# Fitting a minibinder to a basic surface on LexA

A surface lined with lysine and arginine poses an awkward problem. Their positive charges attract acidic partners, but their side chains are flexible and comfortable in water, so holding them in place has a cost. On this target, a bacterial LexA repressor DNA-binding domain-containing protein, they share the site with serines, cysteines and a tyrosine.

Target sequence: MDCKNKCGGSKKALTEEQKKVLKAMAGLTDPSPCKDIAAAAGLESKSVSCRLRSLKNKGYVDSPQRCRYMITEAGRSAAADAE

Starting minibinder, 87 residues: PSREERIAEEAVEALAAIMMREVGDEFPREELRSFLADFRRFRRGLMSRRRFRRDMRALREEFLDLVDSRRAKRRIERQFRIIEALV

The predicted pose of the binder on its target:
């Protein structure tokens, strides 16, 4: 264990909207467009689009096709932890 | 770059400007950049016309969904029509 005053193993906390997006995506079986994810999450498409980029940068979301998004295994773990 | 590539680059730059104004710095910039790269792959024969058209339609639909202004939507559609004419 590193004791140099680092916040060891600290994850950036997911925002409430990021949690909603991940949980909605966990319920979708296929890569989905932003608007469908937004409908599932109860959020505006513009808000979801922004969160998808952030979640993709964190490795929680992947884009296997142009403008189609799906949750990753890391994202599923993060969504489960956020409950 | 070919004339077609320059036209596509200009259209993509126009799309970026529209999206920056309407959505801000958080518009899906990476998707647009990747789309231009795919156009170049299509021109080189490394991506099929059918796949490129499918991807273009997907991007167009997402951009139209993110923008509220009817005028901005028409400007977005115009740029995609310019690119489609090259396909």
């Amino acid at each position: 264990m590193d004791c140099k005053n680092k916040c060891g193993g600290s994850k950036k906390a997911l925002t409430e909207e990021q949690k909603k997006v991940l949980k909605a995506m966990a319920g979708l079986t296929d890569p989905s467009p932003c608007k469908d994810i937004a409908a599932a999450a109860g959020l505006e498409s513009k808000s979801v689009s922004c969160r998808l980029r952030s979640l993709k940068n964190k490795g929680y979301v992947d884009s296997p096709q142009r403008c189609r998004y799906m949750i990753t295994e890391a994202g599923r773990s993060a969504a489960a932890d956020a409950e | 770059p070919s004339r077609e590539e320059r036209i596509a680059e200009e259209a993509v730059e126009a799309l970026a400007a529209i999206m920056m104004r309407e959505v801000g710095d958080e518009f899906p910039r990476e998707e647009l950049r990747s789309f231009l790269a795919d156009f170049r792959r299509f021109r080189r024969g490394l991506m099929s016309r059918r796949r490129f058209r499918r991807d273009m339609r997907a991007l167009r639909e997402e951009f139209l969904d993110l923008v509220d202004s009817r005028r901005a939507k028409r400007r977005i559609e115009r740029q995609f029509r310019i690119i489609e004419a090259l396909v």

All structures and binding outcomes here were computed, and none has been backed by experiment.

In the starting model, the binder's second helix met target Arg66 through Glu31, Ser34 and Asp38, while its third helix ran across target Cys67, Tyr69, Ser45 and Lys46. Each variant was made from, and compared with, the best design so far, called the incumbent.

## 1. E10R

After E10R, the predicted interface was about as stable as before. Position 10 lay in the binder's first helix, where neither glutamate nor arginine kept a lasting contact with the target, which probably explains why reversing the charge mattered so little. The starting design remained the incumbent.

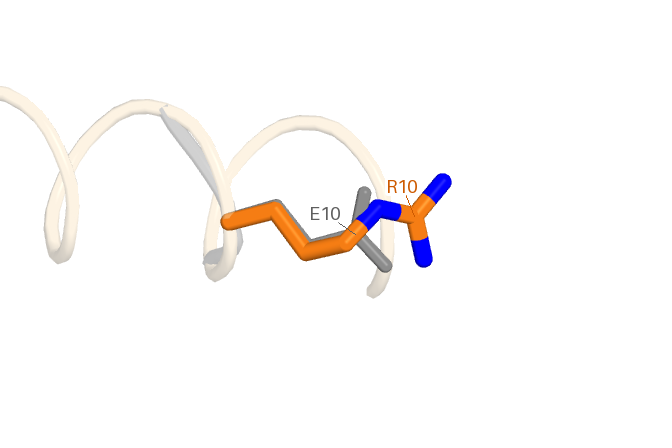
E10R, with the old binder laid onto the new pose, the old side chain gray and the new one orange; target residues, blue in close-ups, are too distant to appear. These views use one predicted model apiece and draw its polar contacts as dashes; a bond that most other predictions lack is treated as absent in the text.

## 2. V23S/E62D

Variant V23S/E62D brought a large loss of predicted affinity. Binder Val23, in the first helix, had made no regular target contact, whereas Glu62, in the third, had rested against target Cys67 and hydrogen-bonded to target Tyr69. The variant could not be placed reliably. Aspartate may have been too short, but the serine could also have been responsible.

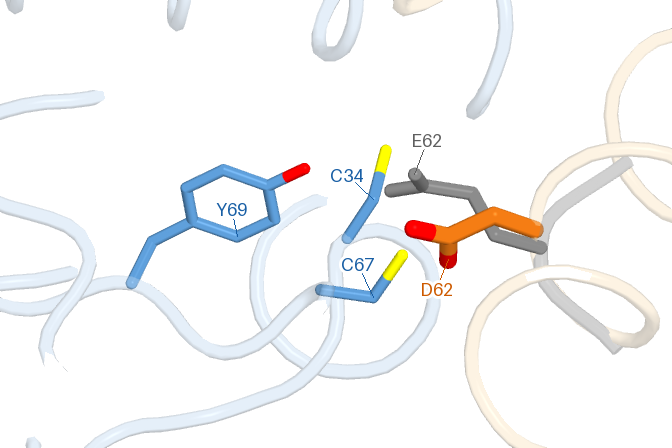
E62D, laid onto the earlier pose, with target Cys34, Cys67 and Tyr69.

## 3. S34H

Carrying S34H, the binder was predicted to interact far more weakly than the incumbent. Its second-helix Ser34 had hydrogen-bonded to target Arg66 through both backbone and side chain. No convincing complex emerged with histidine, whose ring may have crowded the arginine.

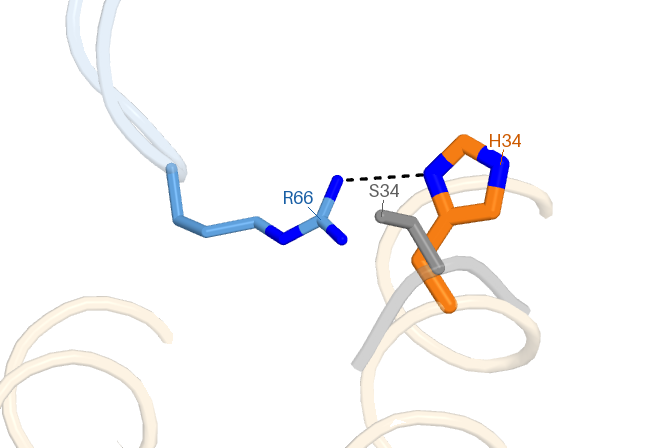
S34H with target Arg66.

## 4. E62P

Introducing E62P gave much looser predicted binding. It removed the binder glutamate that met target Cys67 and Tyr69, and left the binding geometry uncertain. Proline lacks the backbone hydrogen that a helix uses for bonding, so it may also have distorted the third helix.

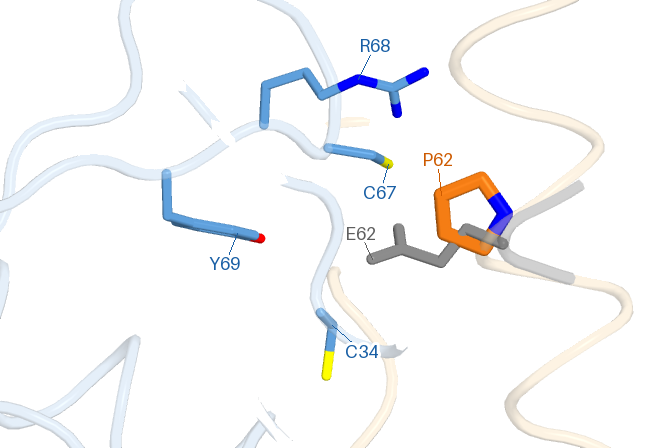
E62P with target Cys34, Cys67, Arg68 and Tyr69.

## 5. D65V

The modelled interface after D65V was far less stable. Asp65, on the binder's third helix, had leaned against target Lys35 and hydrogen-bonded to target Ser45. Valine's side chain offers neither charge nor hydrogen bonding, a plausible reason why no dependable arrangement was found.

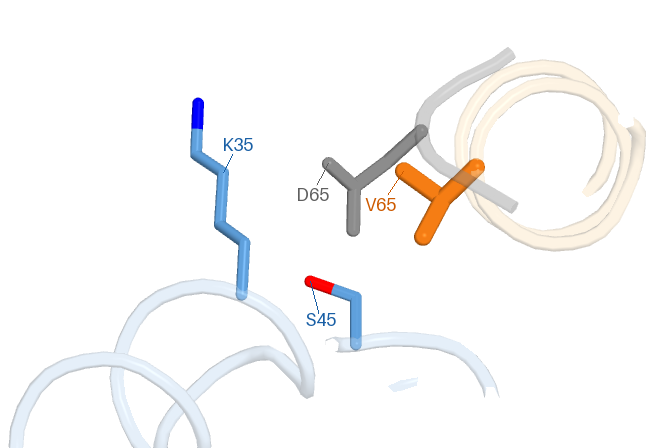
D65V with target Lys35 and Ser45.

## 6. E30K

Predicted affinity fell sharply with E30K. Glu30, in the binder's second helix, had held no persistent target contact, so a broken contact could not explain the uncertain placement that followed. Turning a negative charge positive near target Lys56 may have introduced repulsion.

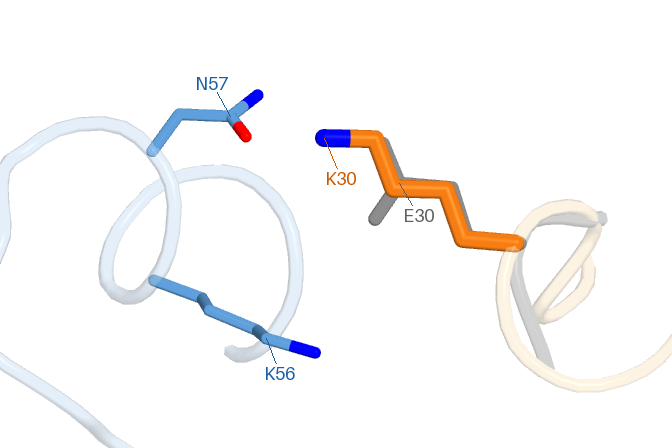
E30K, laid onto the earlier pose, with target Lys56 and Asn57.

## 7. E31G/E62D

With E31G/E62D, the computed interaction was much weaker than the incumbent's. Glycine removed the salt bridge from binder Glu31 to target Arg66, while aspartate shortened the side chain that reached target Cys67 and Tyr69. The complex was poorly defined. Both variants containing E62D had now fared badly, but neither isolated it.

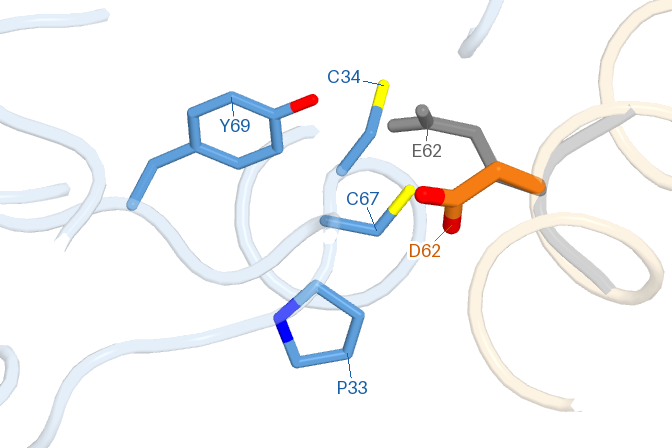
E62D, laid onto the earlier pose, with target Pro33, Cys34, Cys67 and Tyr69.

## 8. D55Y

Substitution D55Y greatly loosened predicted binding. Asp55, in the binder's third helix, had sat against target Arg66, and its replacement left no trustworthy bound structure. A bulky, neutral ring may have cost the arginine both room and a favorable neighboring charge.

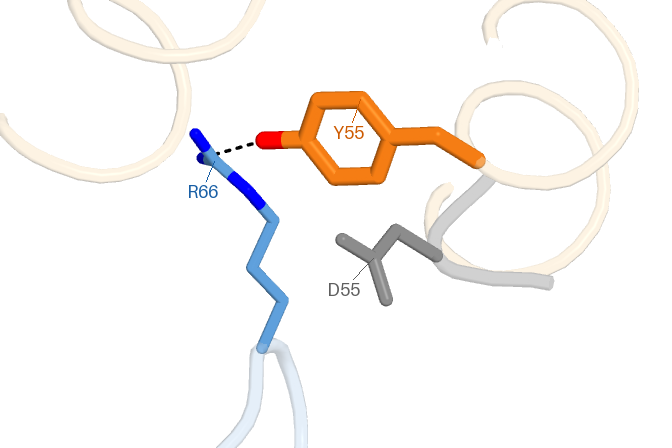
D55Y with target Arg66.

## 9. E30D

After E30D, the interface was predicted to be more stable. Binder Asp30 formed a salt bridge with target Lys56, which the longer glutamate had not done. Next door, binder Glu31 gained a salt bridge to the same lysine and hydrogen bonds to target Ser63 and the backbone of target Cys67.

Target Arg66 lost its hydrogen bonds from the binder's Glu31 backbone and Ser34 side chain. Keeping the charge on a shorter tether apparently helped this end of the helix settle differently. This variant became the incumbent.

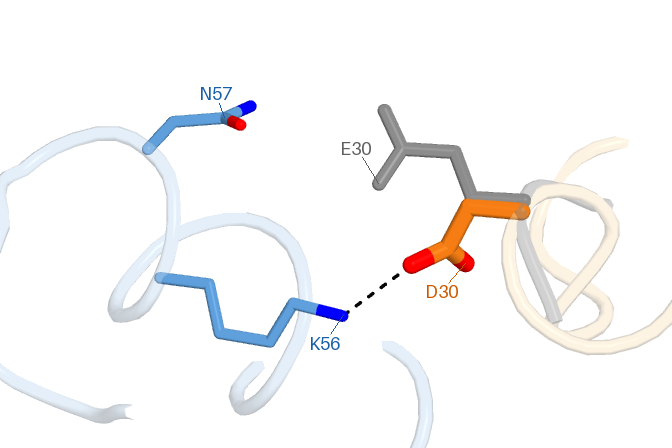
E30D with target Lys56 and Asn57.

## 10. E26F/D55Y

Variant E26F/D55Y suffered a steep drop in predicted affinity. The binder's loop residue Glu26 had touched target Cys50, and its Asp55 had touched target Arg66. With both aromatic, no clear binding mode remained. D55Y had already been damaging alone, so little could be learned about E26F.

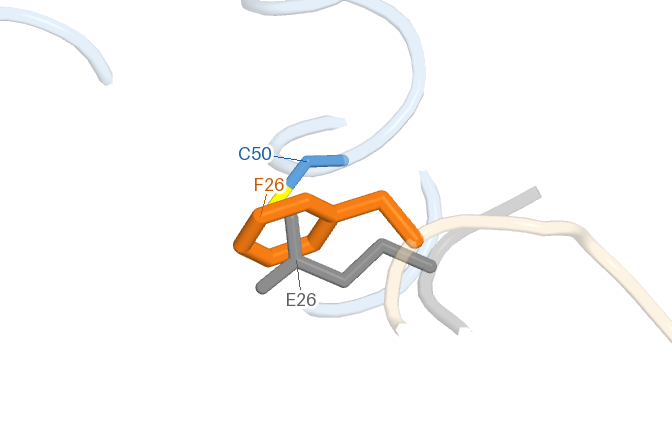
E26F, laid onto the earlier pose, with target Cys50.

## 11. D30S/E31M

Carrying D30S/E31M, the binder had a far weaker modelled interaction than the incumbent. Its Asp30 had paired with target Lys56, and its Glu31 had engaged target Lys56, Ser63, Arg66 and Cys67. Removing both charges probably dismantled that network, though the resulting structure was unreliable and the two effects could not be separated.

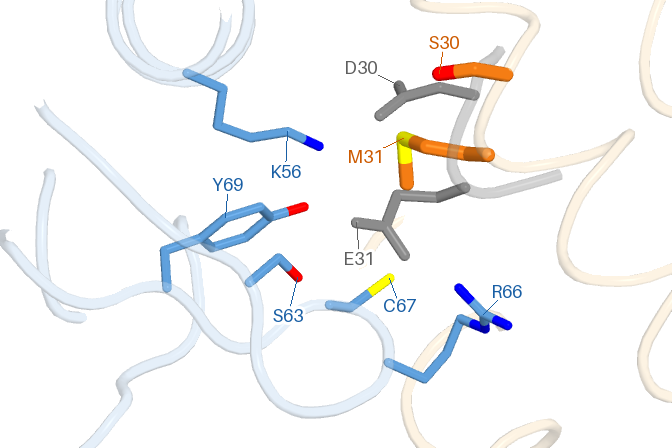
D30S/E31M, laid onto the earlier pose, with target Lys56, Ser63, Arg66, Cys67 and Tyr69.

## 12. L66N

Introducing L66N made the expected binding much looser. Leu66, on the binder's third helix, had nestled against target Ser45, Lys46 and Ser49. Asparagine yielded no credible complex. Even polar residues expose carbon surfaces, and a small amide probably covered these less well than leucine.

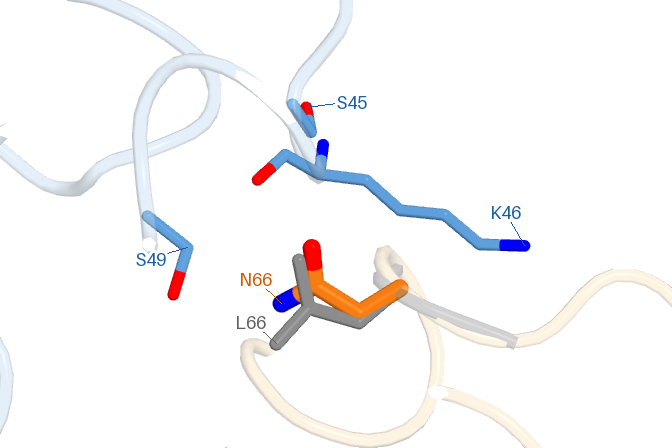
L66N, laid onto the earlier pose, with target Ser45, Lys46 and Ser49.

## 13. F27L

The computed interface after F27L was less stable. In the binder's loop, Phe27 had only grazed target Arg53, whereas leucine lay against both that arginine and target Ser49.

Elsewhere, binder Glu31 lost its links to target Lys56 and Ser63, binder Ser34 regained a hydrogen bond to target Arg66, and binder Arg29 moved clear of the like charge on target Arg53. These mixed changes did not explain the decline.

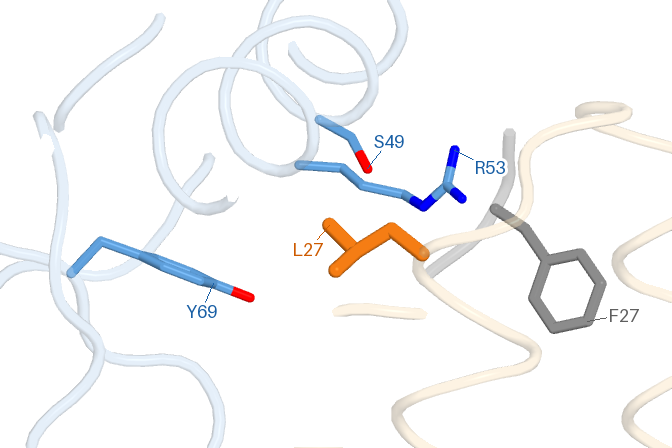
F27L, with the old binder laid onto the new pose, beside target Ser49, Arg53 and Tyr69.

## 14. F35D/A58K

Variant F35D/A58K showed a large predicted affinity loss. Phe35, in the binder's second helix, had brushed target Arg66, and Ala58, in its third, had pressed against it. The variant had no well-defined position on the target. Lysine may have repelled the arginine, or losing phenylalanine may have weakened the binder's fold.

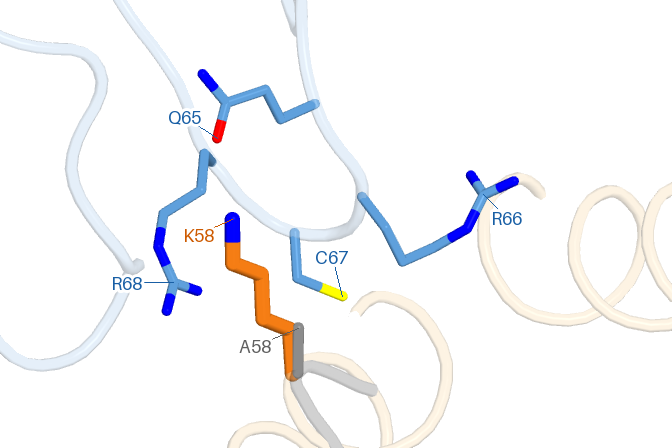
A58K, laid onto the earlier pose, with target Gln65, Arg66, Cys67 and Arg68.

## 15. L66I

With L66I, the predicted interaction roughly matched the incumbent's. Isoleucine covered target Ser45, Lys46 and Ser49 as leucine had, consistent with a need for hydrophobic bulk. The surrounding shifts seen with F27L recurred, including binder Glu31 releasing target Lys56 and Ser63, so they were unlikely to explain that earlier loss alone. Leucine was retained.

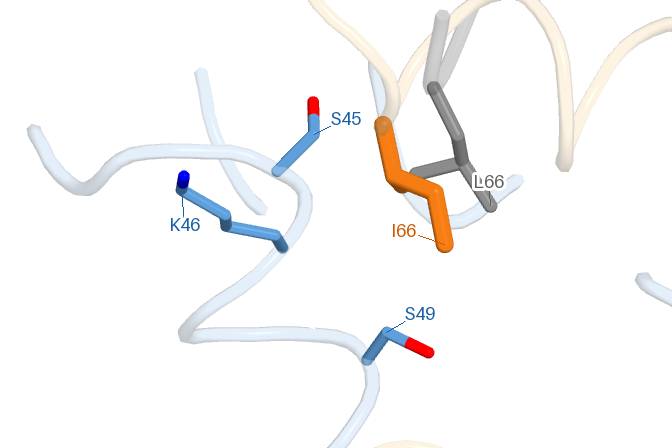
L66I with target Ser45, Lys46 and Ser49.

## 16. S34G

Introducing S34G gave tighter predicted binding. In the incumbent, binder Ser34 had made only glancing contact with target Arg66. Glycine hydrogen-bonded to the arginine through its backbone, while binder Ala58 lost touch with it.

Glycine usually destabilizes helices, but here it may have let the arginine approach the main chain, an idea that also fits the result with histidine. S34G joined E30D in the new incumbent.

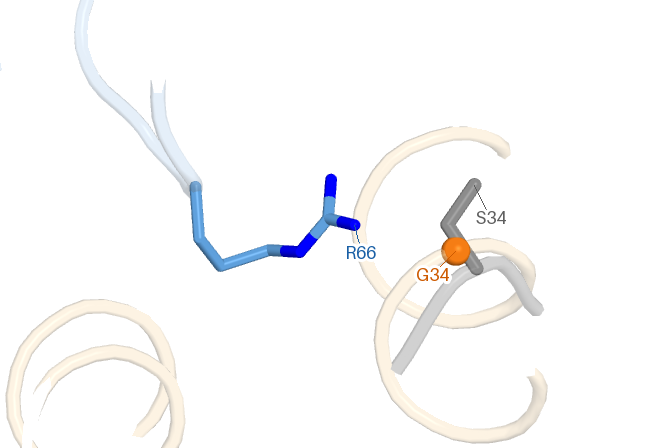
S34G with target Arg66.

## 17. E26A/E62F

After E26A/E62F, the modelled interface was more stable. Binder Phe62 gave up glutamate's hydrogen bond to target Tyr69, but stayed against target Cys67 and Tyr69 and extended to target Cys34 and Ser49. An aromatic ring plausibly suited this uncharged patch.

In the binder's loop, Glu26 had touched target Cys3 and Cys50. Alanine instead met target Lys46 and bonded through its backbone to target Ser49. Binder Asp25 gained contact with target Cys3, and the backbone of binder Phe27 hydrogen-bonded to target Arg53. Binder Glu31 lost its salt bridge to target Lys56 and traded packing against target Tyr69 for a hydrogen bond.

Neither substitution could be credited alone, and both were carried forward.

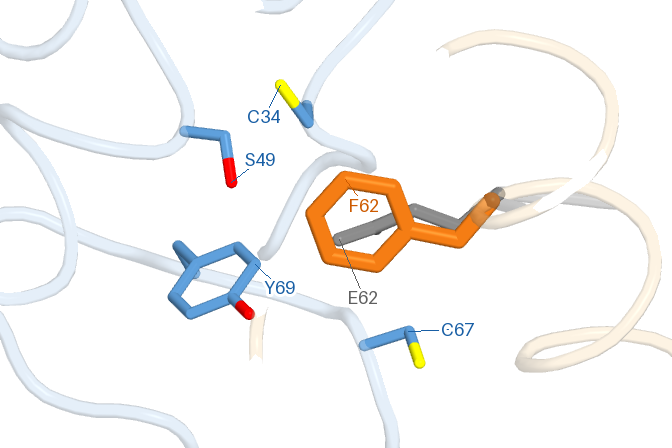
E62F with target Cys34, Ser49, Cys67 and Tyr69.

## 18. D38G

Variant D38G left predicted affinity about level. The salt bridge from binder Asp38 to target Arg66 disappeared, as did the contact between binder Asp25 and target Cys3. Glycine supplied no replacement, so binder Glu31 and Asp55 may have been company enough for the arginine. The incumbent stayed.

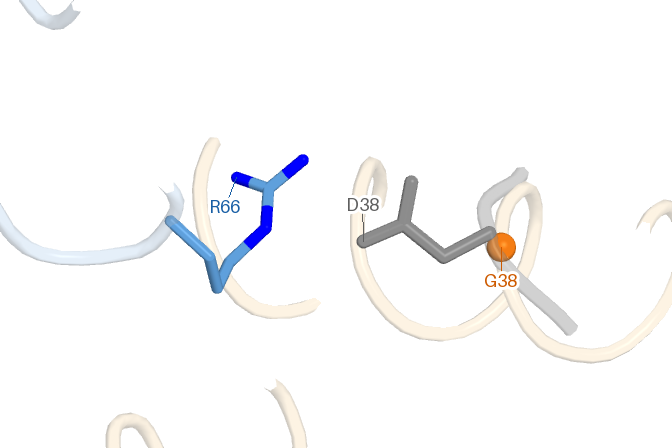
D38G with target Arg66.

## 19. V23L/D65P

Carrying V23L/D65P, the binder was expected to interact far more weakly than the incumbent. Its Leu23 made fuller contact with target Lys46 than valine had, but Pro65 lost aspartate's contact with target Lys35 and hydrogen bond to target Ser45. The binder's loop also let go of target Cys3, Lys46 and Ser49. Proline in a helix was the likelier culprit, especially given D65V, but it was not tested alone.

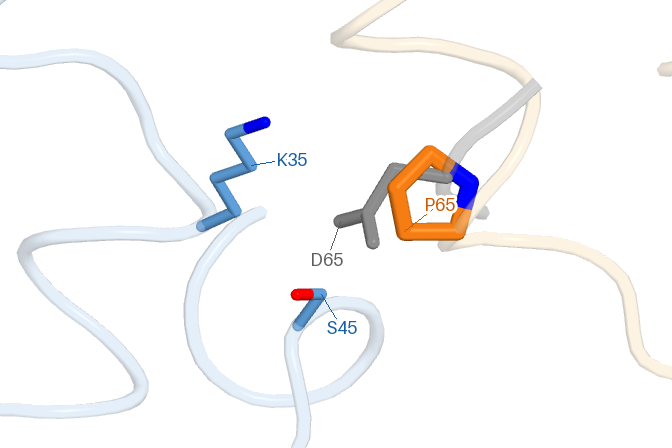
D65P with target Lys35 and Ser45.

## What this target wants from a binder

The best design came from variant 17 and carried E26A/E30D/S34G/E62F. Its complex was modelled with confidence, and its predicted binding was far better than that of the starting design.

Final sequence: PSREERIAEEAVEALAAIMMREVGDAFPRDELRGFLADFRRFRRGLMSRRRFRRDMRALREFFLDLVDSRRAKRRIERQFRIIEALV

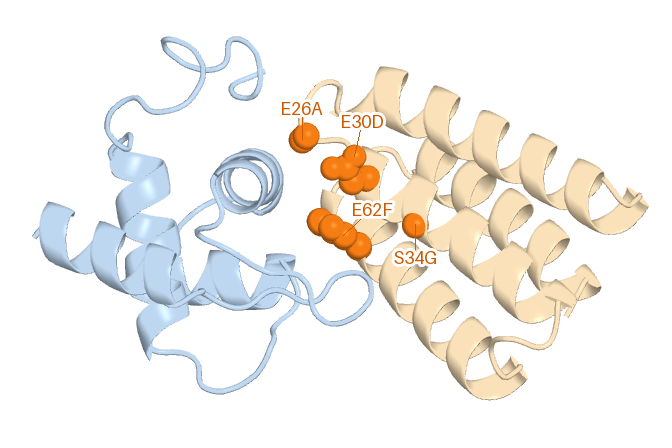
The whole final complex, with the target pale blue, the binder pale orange and side chains that differ from the start as orange spheres.

Around target Arg66, the predictions favored acidic neighbors and room to approach: binder Glu31 and Asp55, with glycine at position 34. The salt bridge from binder Asp38 appeared dispensable. Aspartate was preferred at binder position 30, although its salt bridge to target Lys56 was not among the final model's contacts.

Along the binder's third helix, they favored a hydrophobic leucine or isoleucine at 66 and a hydrogen-bonding aspartate at 65. Phenylalanine at 62, covering the target's cysteines and tyrosine, was favored together with alanine at loop position 26, and phenylalanine was preferred to leucine at 27.

The changes to avoid in the binder, by these predictions, were bulky rings at 34 or 55, a positive charge at 30, losing the acids at 30 and 31 together, a small polar residue at 66, and proline in the third helix.